The target was the PTS sugar transporter subunit IIA from Lactobacillales.

Target sequence: MNLKQAFIENDSIRLGLSADTWQEAVQLAVQPLIDSGAVTSAYYDAIIASTEKYGPYYVLMPGMAMPHAEEGRGVTRNAFALVTLTKAVTFSAGKEVSFLLTLAATDPSIHTTVAIP

Starting nanobody sequence, numbered sequentially rather than by an antibody scheme: EVQLVESGGGLVQTGGSLRLSCTASGSIDDFIFLGWYRQVPGTQYELVAGIFIGDKIHYEDSVKGRFTISRDNAKNTLYLQMNSLKPEDTGMYYCAGLDIDTFPSSWGQGTQVTVSS

This is the structural model for those sequences.
Amino acid sequence: MNLKQAFIENDSIRLGLSADTWQEAVQLAVQPLIDSGAVTSAYYDAIIASTEKYGPYYVLMPGMAMPHAEEGRGVTRNAFALVTLTKAVTFSAGKEVSFLLTLAATDPSIHTTVAIP
Amino acid sequence: EVQLVESGGGLVQTGGSLRLSCTASGSIDDFIFLGWYRQVPGTQYELVAGIFIGDKIHYEDSVKGRFTISRDNAKNTLYLQMNSLKPEDTGMYYCAGLDIDTFPSSWGQGTQVTVSS
Repeated sequence: MNLKQAFIENDSIRLGLSADTWQEAVQLAVQPLIDSGAVTSAYYDAIIASTEKYGPYYVLMPGMAMPHAEEGRGVTRNAFALVTLTKAVTFSAGKEVSFLLTLAATDPSIHTTVAIP
Repeated sequence: EVQLVESGGGLVQTGGSLRLSCTASGSIDDFIFLGWYRQVPGTQYELVAGIFIGDKIHYEDSVKGRFTISRDNAKNTLYLQMNSLKPEDTGMYYCAGLDIDTFPSSWGQGTQVTVSS
């Protein structure tokens, strides 16, 4: 089974949601993985903490973020979720985001493939 | 790592059409995102159109009904058909993607689109 099928089977794709703050946007992006059991709410807390520590390092393309923590705290299995927003939400440093692809990986080396300053 | 190369830009009159192509050096079957960004002089990069995992397509509001994104996995190619072009569409157009296996964002070098009045 490929990763595309895993997204579909786990209800990991949620389109056209709304958030007012970047914290709310991250919560929405993590929620499909919490719902499926792939992560716990500790992973959300870890992403928030990493964002506060390093800024939004996971904004990899204009308008698109891949929320993840520097550590896989609260991750029980590898998973992805896609959330889109009807309006862009401003992250720190003026970065606008309307597409969030949440990464949860049990292998720490996956988290380090995304540059951390 | 998959390389992306854009082609098909050029100079065209208002109301004209162009078709952009983005050819990948390898398979695009497992990309979780493939899309077109543009940088209009004096602005930030904008996501013009994107194909997300599960074949979900998104268009920026100003191009809806005029632009069509598509892909041909057998040729490892992403397309952007641009019709009814306006001077405001002038900019450098970049093909961009996220590969599910490697997670570095891939960007092409861009192809210039110039729409004269």

Every structure and binding outcome here was predicted, and nothing was measured.

The first variant carried F52I in CDR2 and was predicted to be very harmful. The binder's Phe52 had rested against the target's Met64, Leu82 and Phe99; with isoleucine there, the nanobody could not be placed reliably. Since both side chains are hydrophobic, the site probably needed the size or flat shape of the ring. The starting design remained the parent sequence.

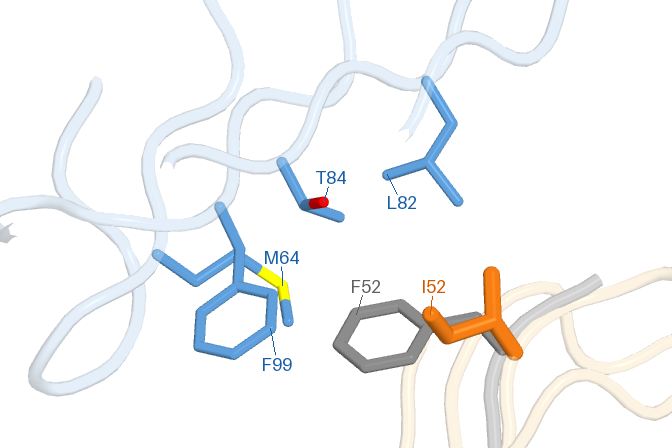
F52I, laid onto the parent's pose near the target's Met64, Leu82, Thr84 and Phe99, with the old side chain gray, the new one orange and target residues blue. Here and below, any dashes link polar atoms that lie close in one sampled model; the text goes by what most predictions agree on, which may be fewer bonds.

D29N, in CDR1, was predicted to be harmless. The binder's Asp29 and its replacement both formed a backbone hydrogen bond to the target's Lys4. Such a bond does not require a charged side chain, which may be why losing the charge mattered little. The change was not kept.

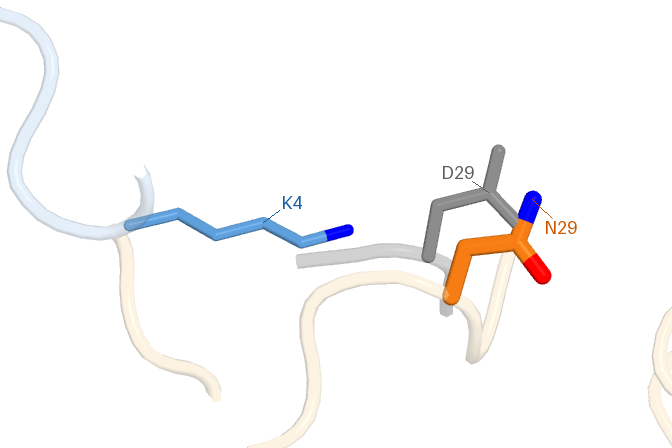
D29N beside the target's Lys4.

The next variant combined I53V and H58N in CDR2 with I100V and F103L in CDR3, and the predicted effect was neutral. Binder residue 53 traded glancing contacts for a firmer one with the target's Ile8, while residue 58 stayed against the target's Phe99. In CDR3, residue 100 let go of the target's Leu3, and residue 103 moved from the target's Met66 and Phe80 to Val114. Gains and losses may have cancelled, and none of the changes was carried forward.

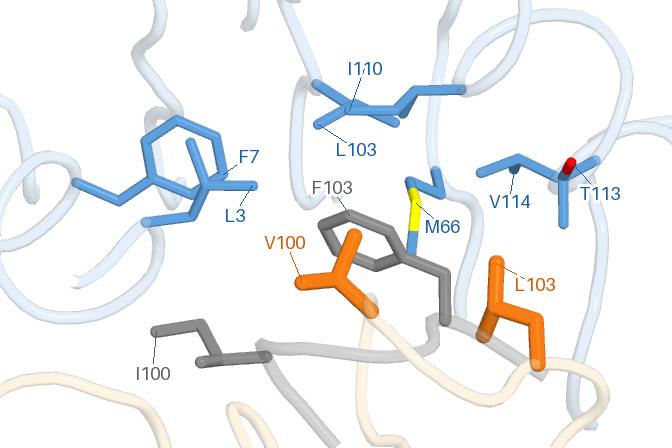
F103L and I100V among target residues including Leu3, Met66 and Val114.

In CDR1, F33V was predicted to do severe harm. The binder's Phe33 had lain against Met61 and Met64 in a target loop, and the valine variant had no dependable binding position. Flexible methionine side chains fit well around aromatic rings, and a short, branched valine probably could not supply the same surface. Phe33 stayed.

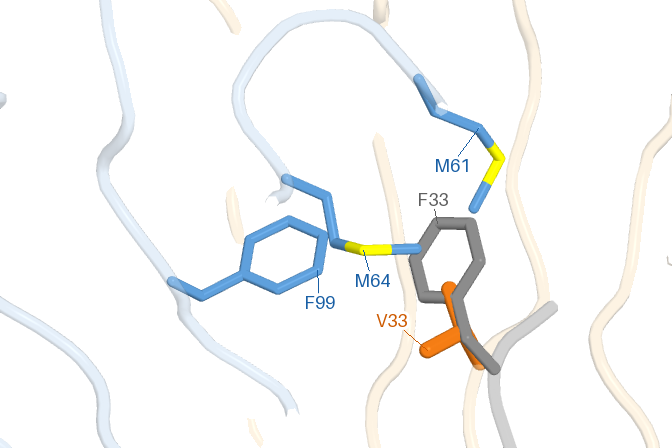
F33V with the target's Met61, Met64 and Phe99.

K56I, in CDR2, was predicted to be helpful. The binder's Lys56 had only grazed the target's Leu15, whereas Ile56 settled against Ile13 and Leu82 on the target's strands. The binder's Ile53 also gained contact with the target's Leu3. Replacing a charged, flexible side chain with a compact hydrocarbon likely suited this oily patch, and K56I entered the parent sequence.

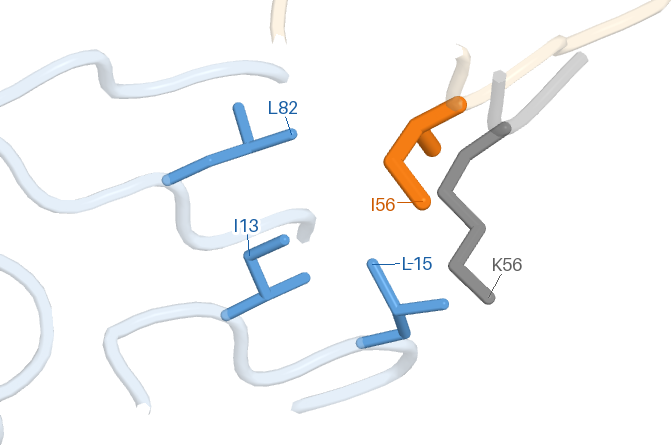
K56I with the target's Ile13, Leu15 and Leu82.

The prediction for L98P, in CDR3, was that it would be very harmful. The binder's Leu98 had touched the target's Leu60 and Met64, but no trustworthy complex emerged with proline. Proline has less reach, restricts the backbone and lacks an amide hydrogen, so either lost packing or a distorted CDR3 could have been responsible. Leucine was retained.

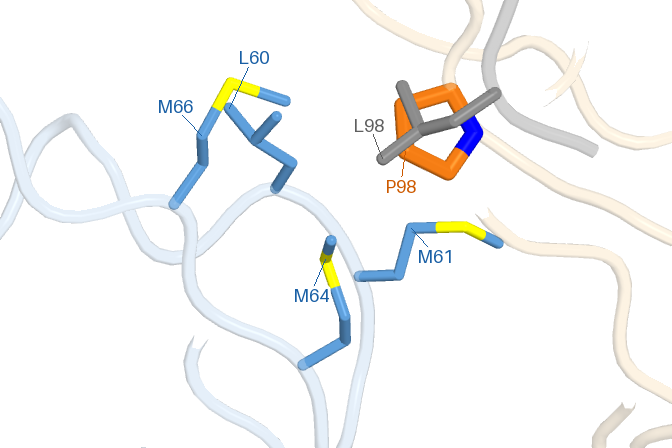
L98P near the target's Leu60, Met61, Met64 and Met66.

A variant with I32R in CDR1 was predicted to be strongly harmful and was discarded. The binder's Ile32 had leaned on the target's Phe80 and Leu101, and with arginine the nanobody's placement became uncertain. A long, positively charged side chain was plausibly hard to accommodate beside those hydrophobic strand residues.

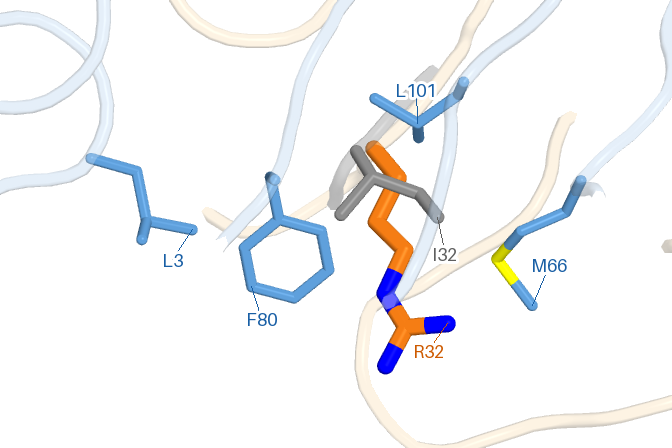
I32R near the target's Leu3, Met66, Phe80 and Leu101.

F52Y added a hydroxyl to the CDR2 ring and was predicted to be harmful. The binder's Tyr52 kept contact with the target's Phe99 but lost Met64 and Leu82. The binder's Arg71 no longer sat near the target's Lys4, yet separating these positive charges evidently did not compensate. The hydroxyl may have been too bulky or too polar for the site, and the parent sequence kept phenylalanine.

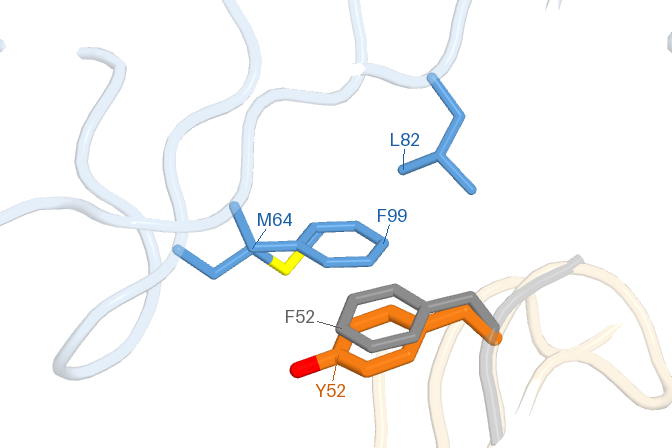
F52Y with the target's Met64, Leu82 and Phe99.

Together, F33H, F52I, I53L and L98F, spread over all three CDRs, were predicted to be very harmful. The original side chains had covered the target's loop around Met64, its strand residues Leu82 and Phe99, and its helix at Leu3, Lys4 and Phe7. The variant gave no reliable arrangement to compare and was dropped. F52I had been damaging alone and might have sufficed here, but the share of each change could not be separated.

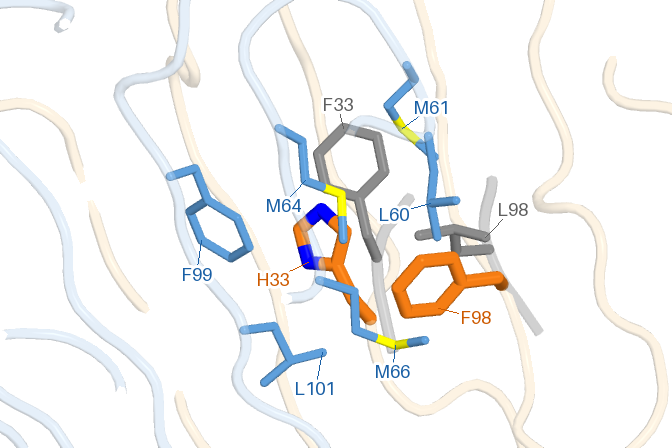
L98F and F33H among target residues including Leu60, Met61, Met64 and Phe99.

I100L, in CDR3, came out as harmless in the prediction. The binder's Ile100 had only brushed the target's Leu3, while leucine made fuller contact with it and reached the target's Met66 and Phe80. The contacts did not explain the lack of benefit, and the change was not adopted.

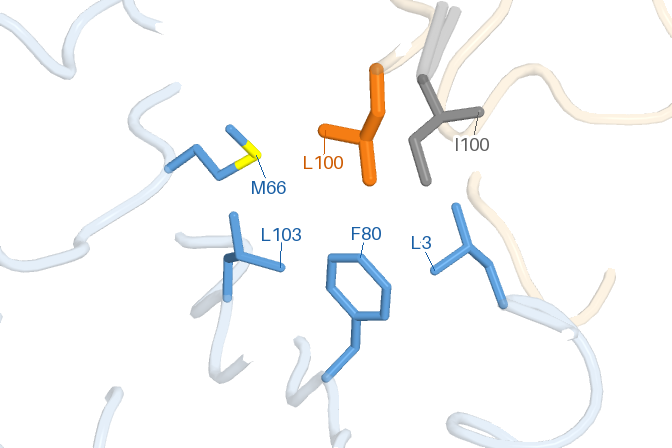
I100L with the target's Leu3, Met66, Phe80 and Leu103.

Another variant joined I32D in CDR1, G54L in CDR2, and I100V and D101F in CDR3, a set predicted to be helpful. The nanobody shifted on the target. Binder residue 32 left the target's Phe80 and Leu101 for Leu3, and CDR3 covered the vacated surface: Val100 met the target's Leu3, Met66 and Leu101, and Phe101 reached the target's Phe80, whereas the binder's Asp101 had lacked a lasting partner. The binder's Leu54 lightly touched the target's Phe7 and Ile13, where glycine had made no stable contact.

Elsewhere, the binder's His58 gained the target's Ser98, its Phe103 lost the target's Val114, and its Arg71 moved away from the target's Lys4. Handing the hydrophobic patch to CDR3 may explain why a charge was now tolerated at position 32, though no single change could be credited. All four passed into the parent sequence.

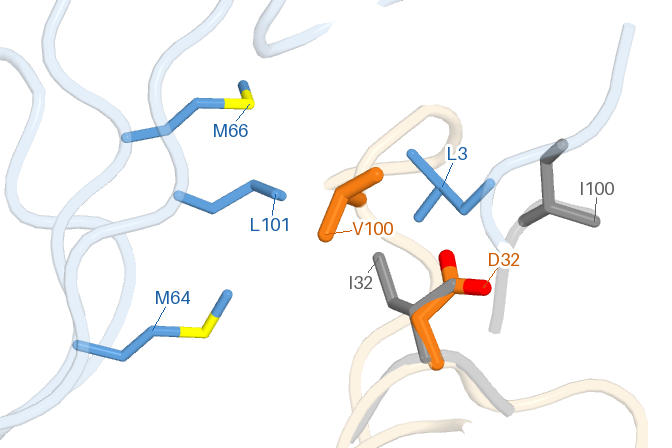
I100V and I32D near the target's Leu3, Met64, Met66 and Leu101, with the old binder laid onto the new pose.

L54E, in CDR2, was predicted to be neither helpful nor harmful. Binder residue 54 exchanged faint contacts with the target's Phe7 and Ile13 for an equally faint one with Lys4. The binder's Leu47 lost the target's Phe99, and its Ile56 lost the target's Ile13 and Leu15, at no apparent cost. Position 54 probably lay at the rim, where water could reach a charge. Leucine stayed.

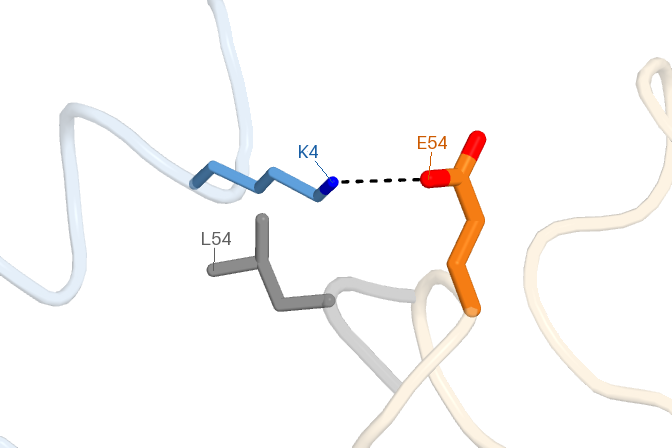
L54E beside the target's Lys4, with the old binder laid onto the new pose.

With H58F in CDR2, the predicted effect was harmful. The binder's His58 had touched the target's Ser98 and Phe99 and formed a hydrogen bond to Ser98. Phenylalanine, whose ring has no polar atoms, kept only the packing against Ser98. The lost bond and Phe99 contact likely outweighed a regained contact between the binder's Phe103 and the target's Val114, and the variant was set aside.

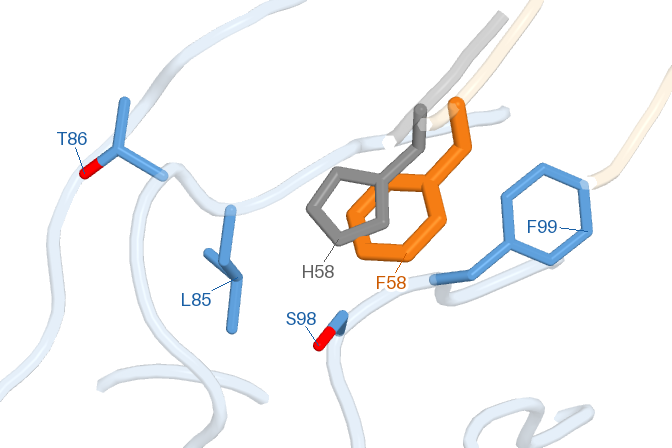
H58F with the target's Leu85, Thr86, Ser98 and Phe99.

At the same position, H58N was predicted to be helpful and became part of the parent sequence. The binder's Asn58 sat against the target's Thr84 and Phe99 and formed a hydrogen bond to the backbone of the target's Leu85, replacing the bond to Ser98. The binder's Leu54 also closed in on the target's Phe7. A small amide seemed well matched to this stretch of backbone. H58N had earlier appeared in a neutral combination without that bond, so its value may have depended on the pose or the accompanying changes.

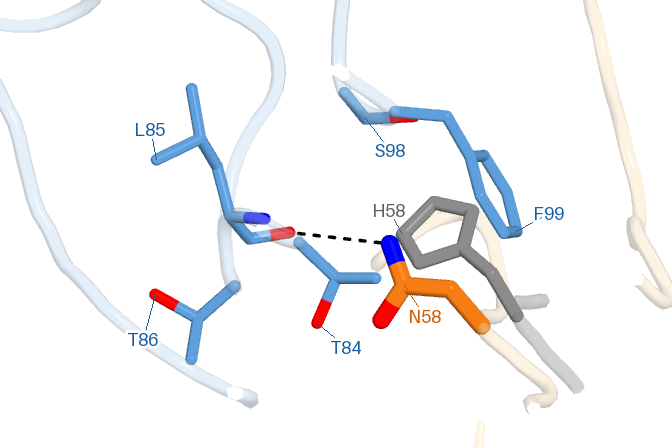
H58N with the target's Thr84, Leu85, Thr86, Ser98 and Phe99.

D32A, F33V, I56V and V100A shortened side chains in all three CDRs and were jointly predicted to be very harmful. In a shifted pose, binder residue 32 loosened its hold on the target's Leu3, and residue 33 lost the target's Met61 and Phe99. Binder residue 56 lost the target's Ile13, and residue 100 left the target's Leu60 and Leu101 for Leu3. The framework's Tyr45 and Leu47 also lost contacts, although the binder's Leu54 and Phe103 found new ones. The smaller side chains probably left the interface underfilled, with F33V a suspect from its earlier result. None was kept.

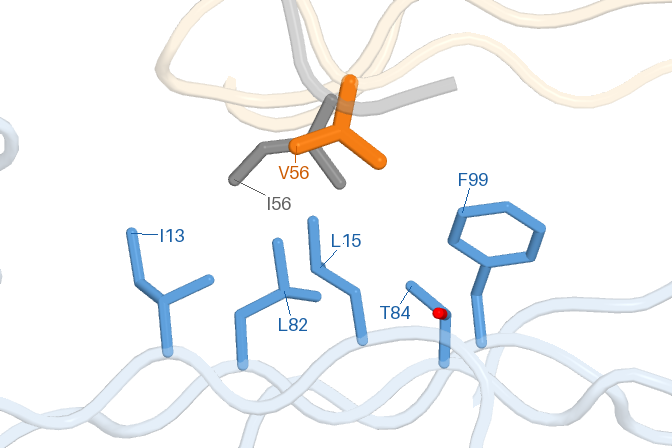
I56V among target residues including Ile13, Leu15 and Leu82.

F52Y was then tried on the updated parent sequence, where it was predicted to be harmful. The binder's Phe52 had by now nestled among the target's Phe7, Leu82, Phe99 and Leu101, whereas Tyr52 touched Met64 and Phe99. The nanobody shifted, and its Phe33 and Tyr45 lost contacts. Gains elsewhere, including a salt bridge from the binder's Asp32 to the target's Lys4, did not make up the difference. Tyrosine's rejection in both backgrounds suggested that the site favored a wholly nonpolar ring.

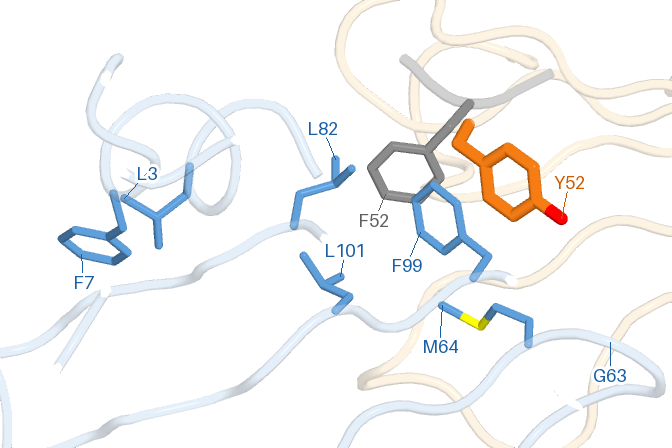
F52Y among target residues including Phe7, Met64, Leu82, Phe99 and Leu101.

In CDR3, S105I was harmful according to the prediction and was not retained. Both serine and isoleucine contacted the target's Met61, but the binder's Trp107 lost its own contact with that methionine, while its Phe101 gained the target's Leu3. The larger, branched side chain may have crowded the tryptophan away from its partner.

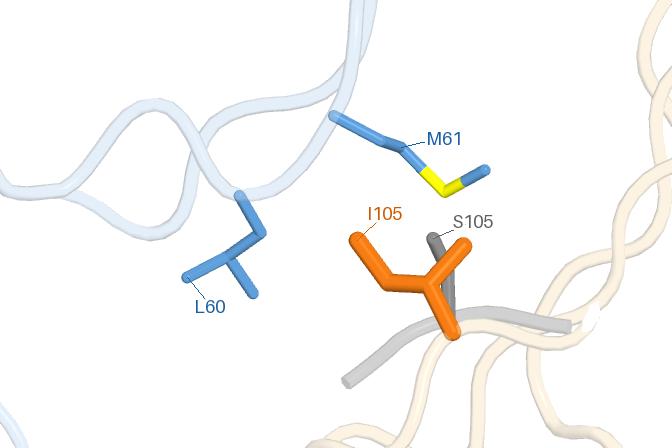
S105I beside the target's Leu60 and Met61.

F33L, in CDR1, was predicted to be harmful. The binder's Leu33 still reached the target's Met64 and Phe99 but lost Met61, while the binder's Phe52 picked up the target's Met64. Leucine probably replaced more of the ring's surface than valine had, though still too little, and phenylalanine remained.

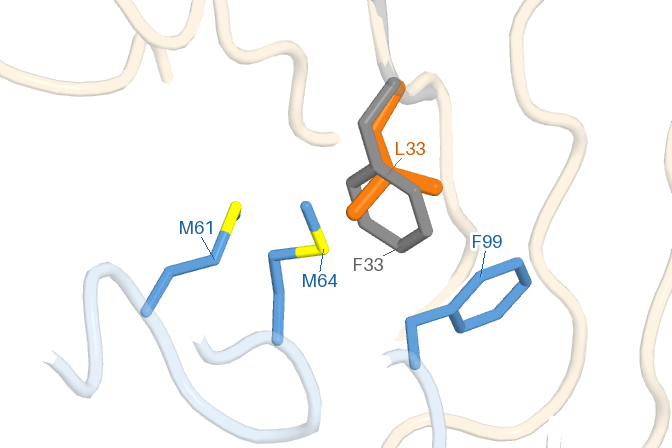
F33L with the target's Met61, Met64 and Phe99.

A variant with S105G in CDR3 was predicted to be harmless. Glycine gave up serine's contact with the target's Met61, and the binder's Phe33 also lost touch with that methionine. Those contacts seemed dispensable here, and the position appeared to tolerate less bulk better than more. The parent sequence kept serine.

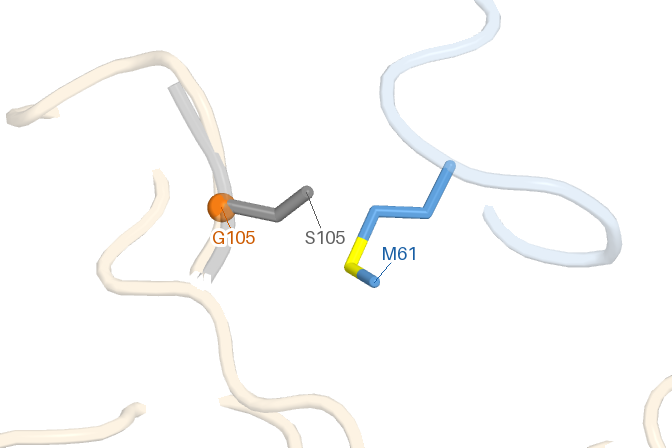
S105G beside the target's Met61.

The best design carried I32D, G54L, K56I, H58N, I100V and D101F. It was predicted to bind far better than the starting nanobody, with a confidently modelled interface.

Final sequence: EVQLVESGGGLVQTGGSLRLSCTASGSIDDFDFLGWYRQVPGTQYELVAGIFILDIINYEDSVKGRFTISRDNAKNTLYLQMNSLKPEDTGMYYCAGLDVFTFPSSWGQGTQVTVSS

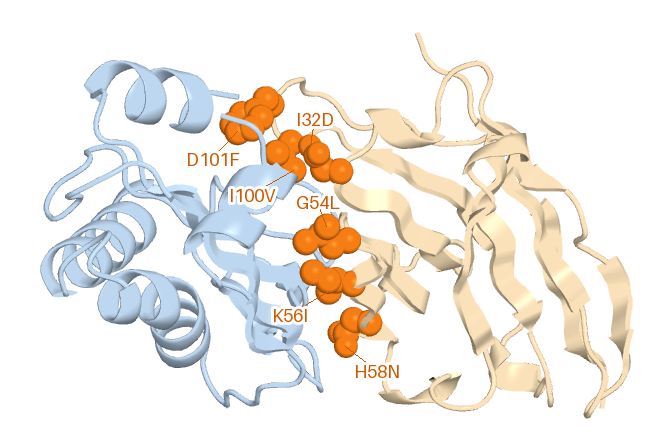
The whole final complex, with the target pale blue, the binder pale orange and the side chains that differ from the start as orange spheres.

The predictions favored a binder that covered the target's broad hydrophobic face with closely fitting nonpolar side chains. Phenylalanine was preferred at binder position 33, against the target's Met61, Met64 and Phe99, and at position 52, among the target's Phe7, Leu82, Phe99 and Leu101. The binder's Leu98 and its framework residues Tyr37, Tyr45, Leu47 and Trp107 lined the target's loop from Leu60 to Gly63, though those framework positions were never varied. Isoleucine suited binder position 56, beside the target's Ile13 and Leu82, and position 58 did best with a small amide able to bond to the target's backbone. Hydrophobic residues at binder positions 100 and 101 were favored as part of a combination, while positions 29 and 54 tolerated a change in charge. The predictions argued against smaller aliphatic side chains at 33 or 52, tyrosine at 52, arginine at 32, phenylalanine at 58, proline at 98 and added bulk at 105.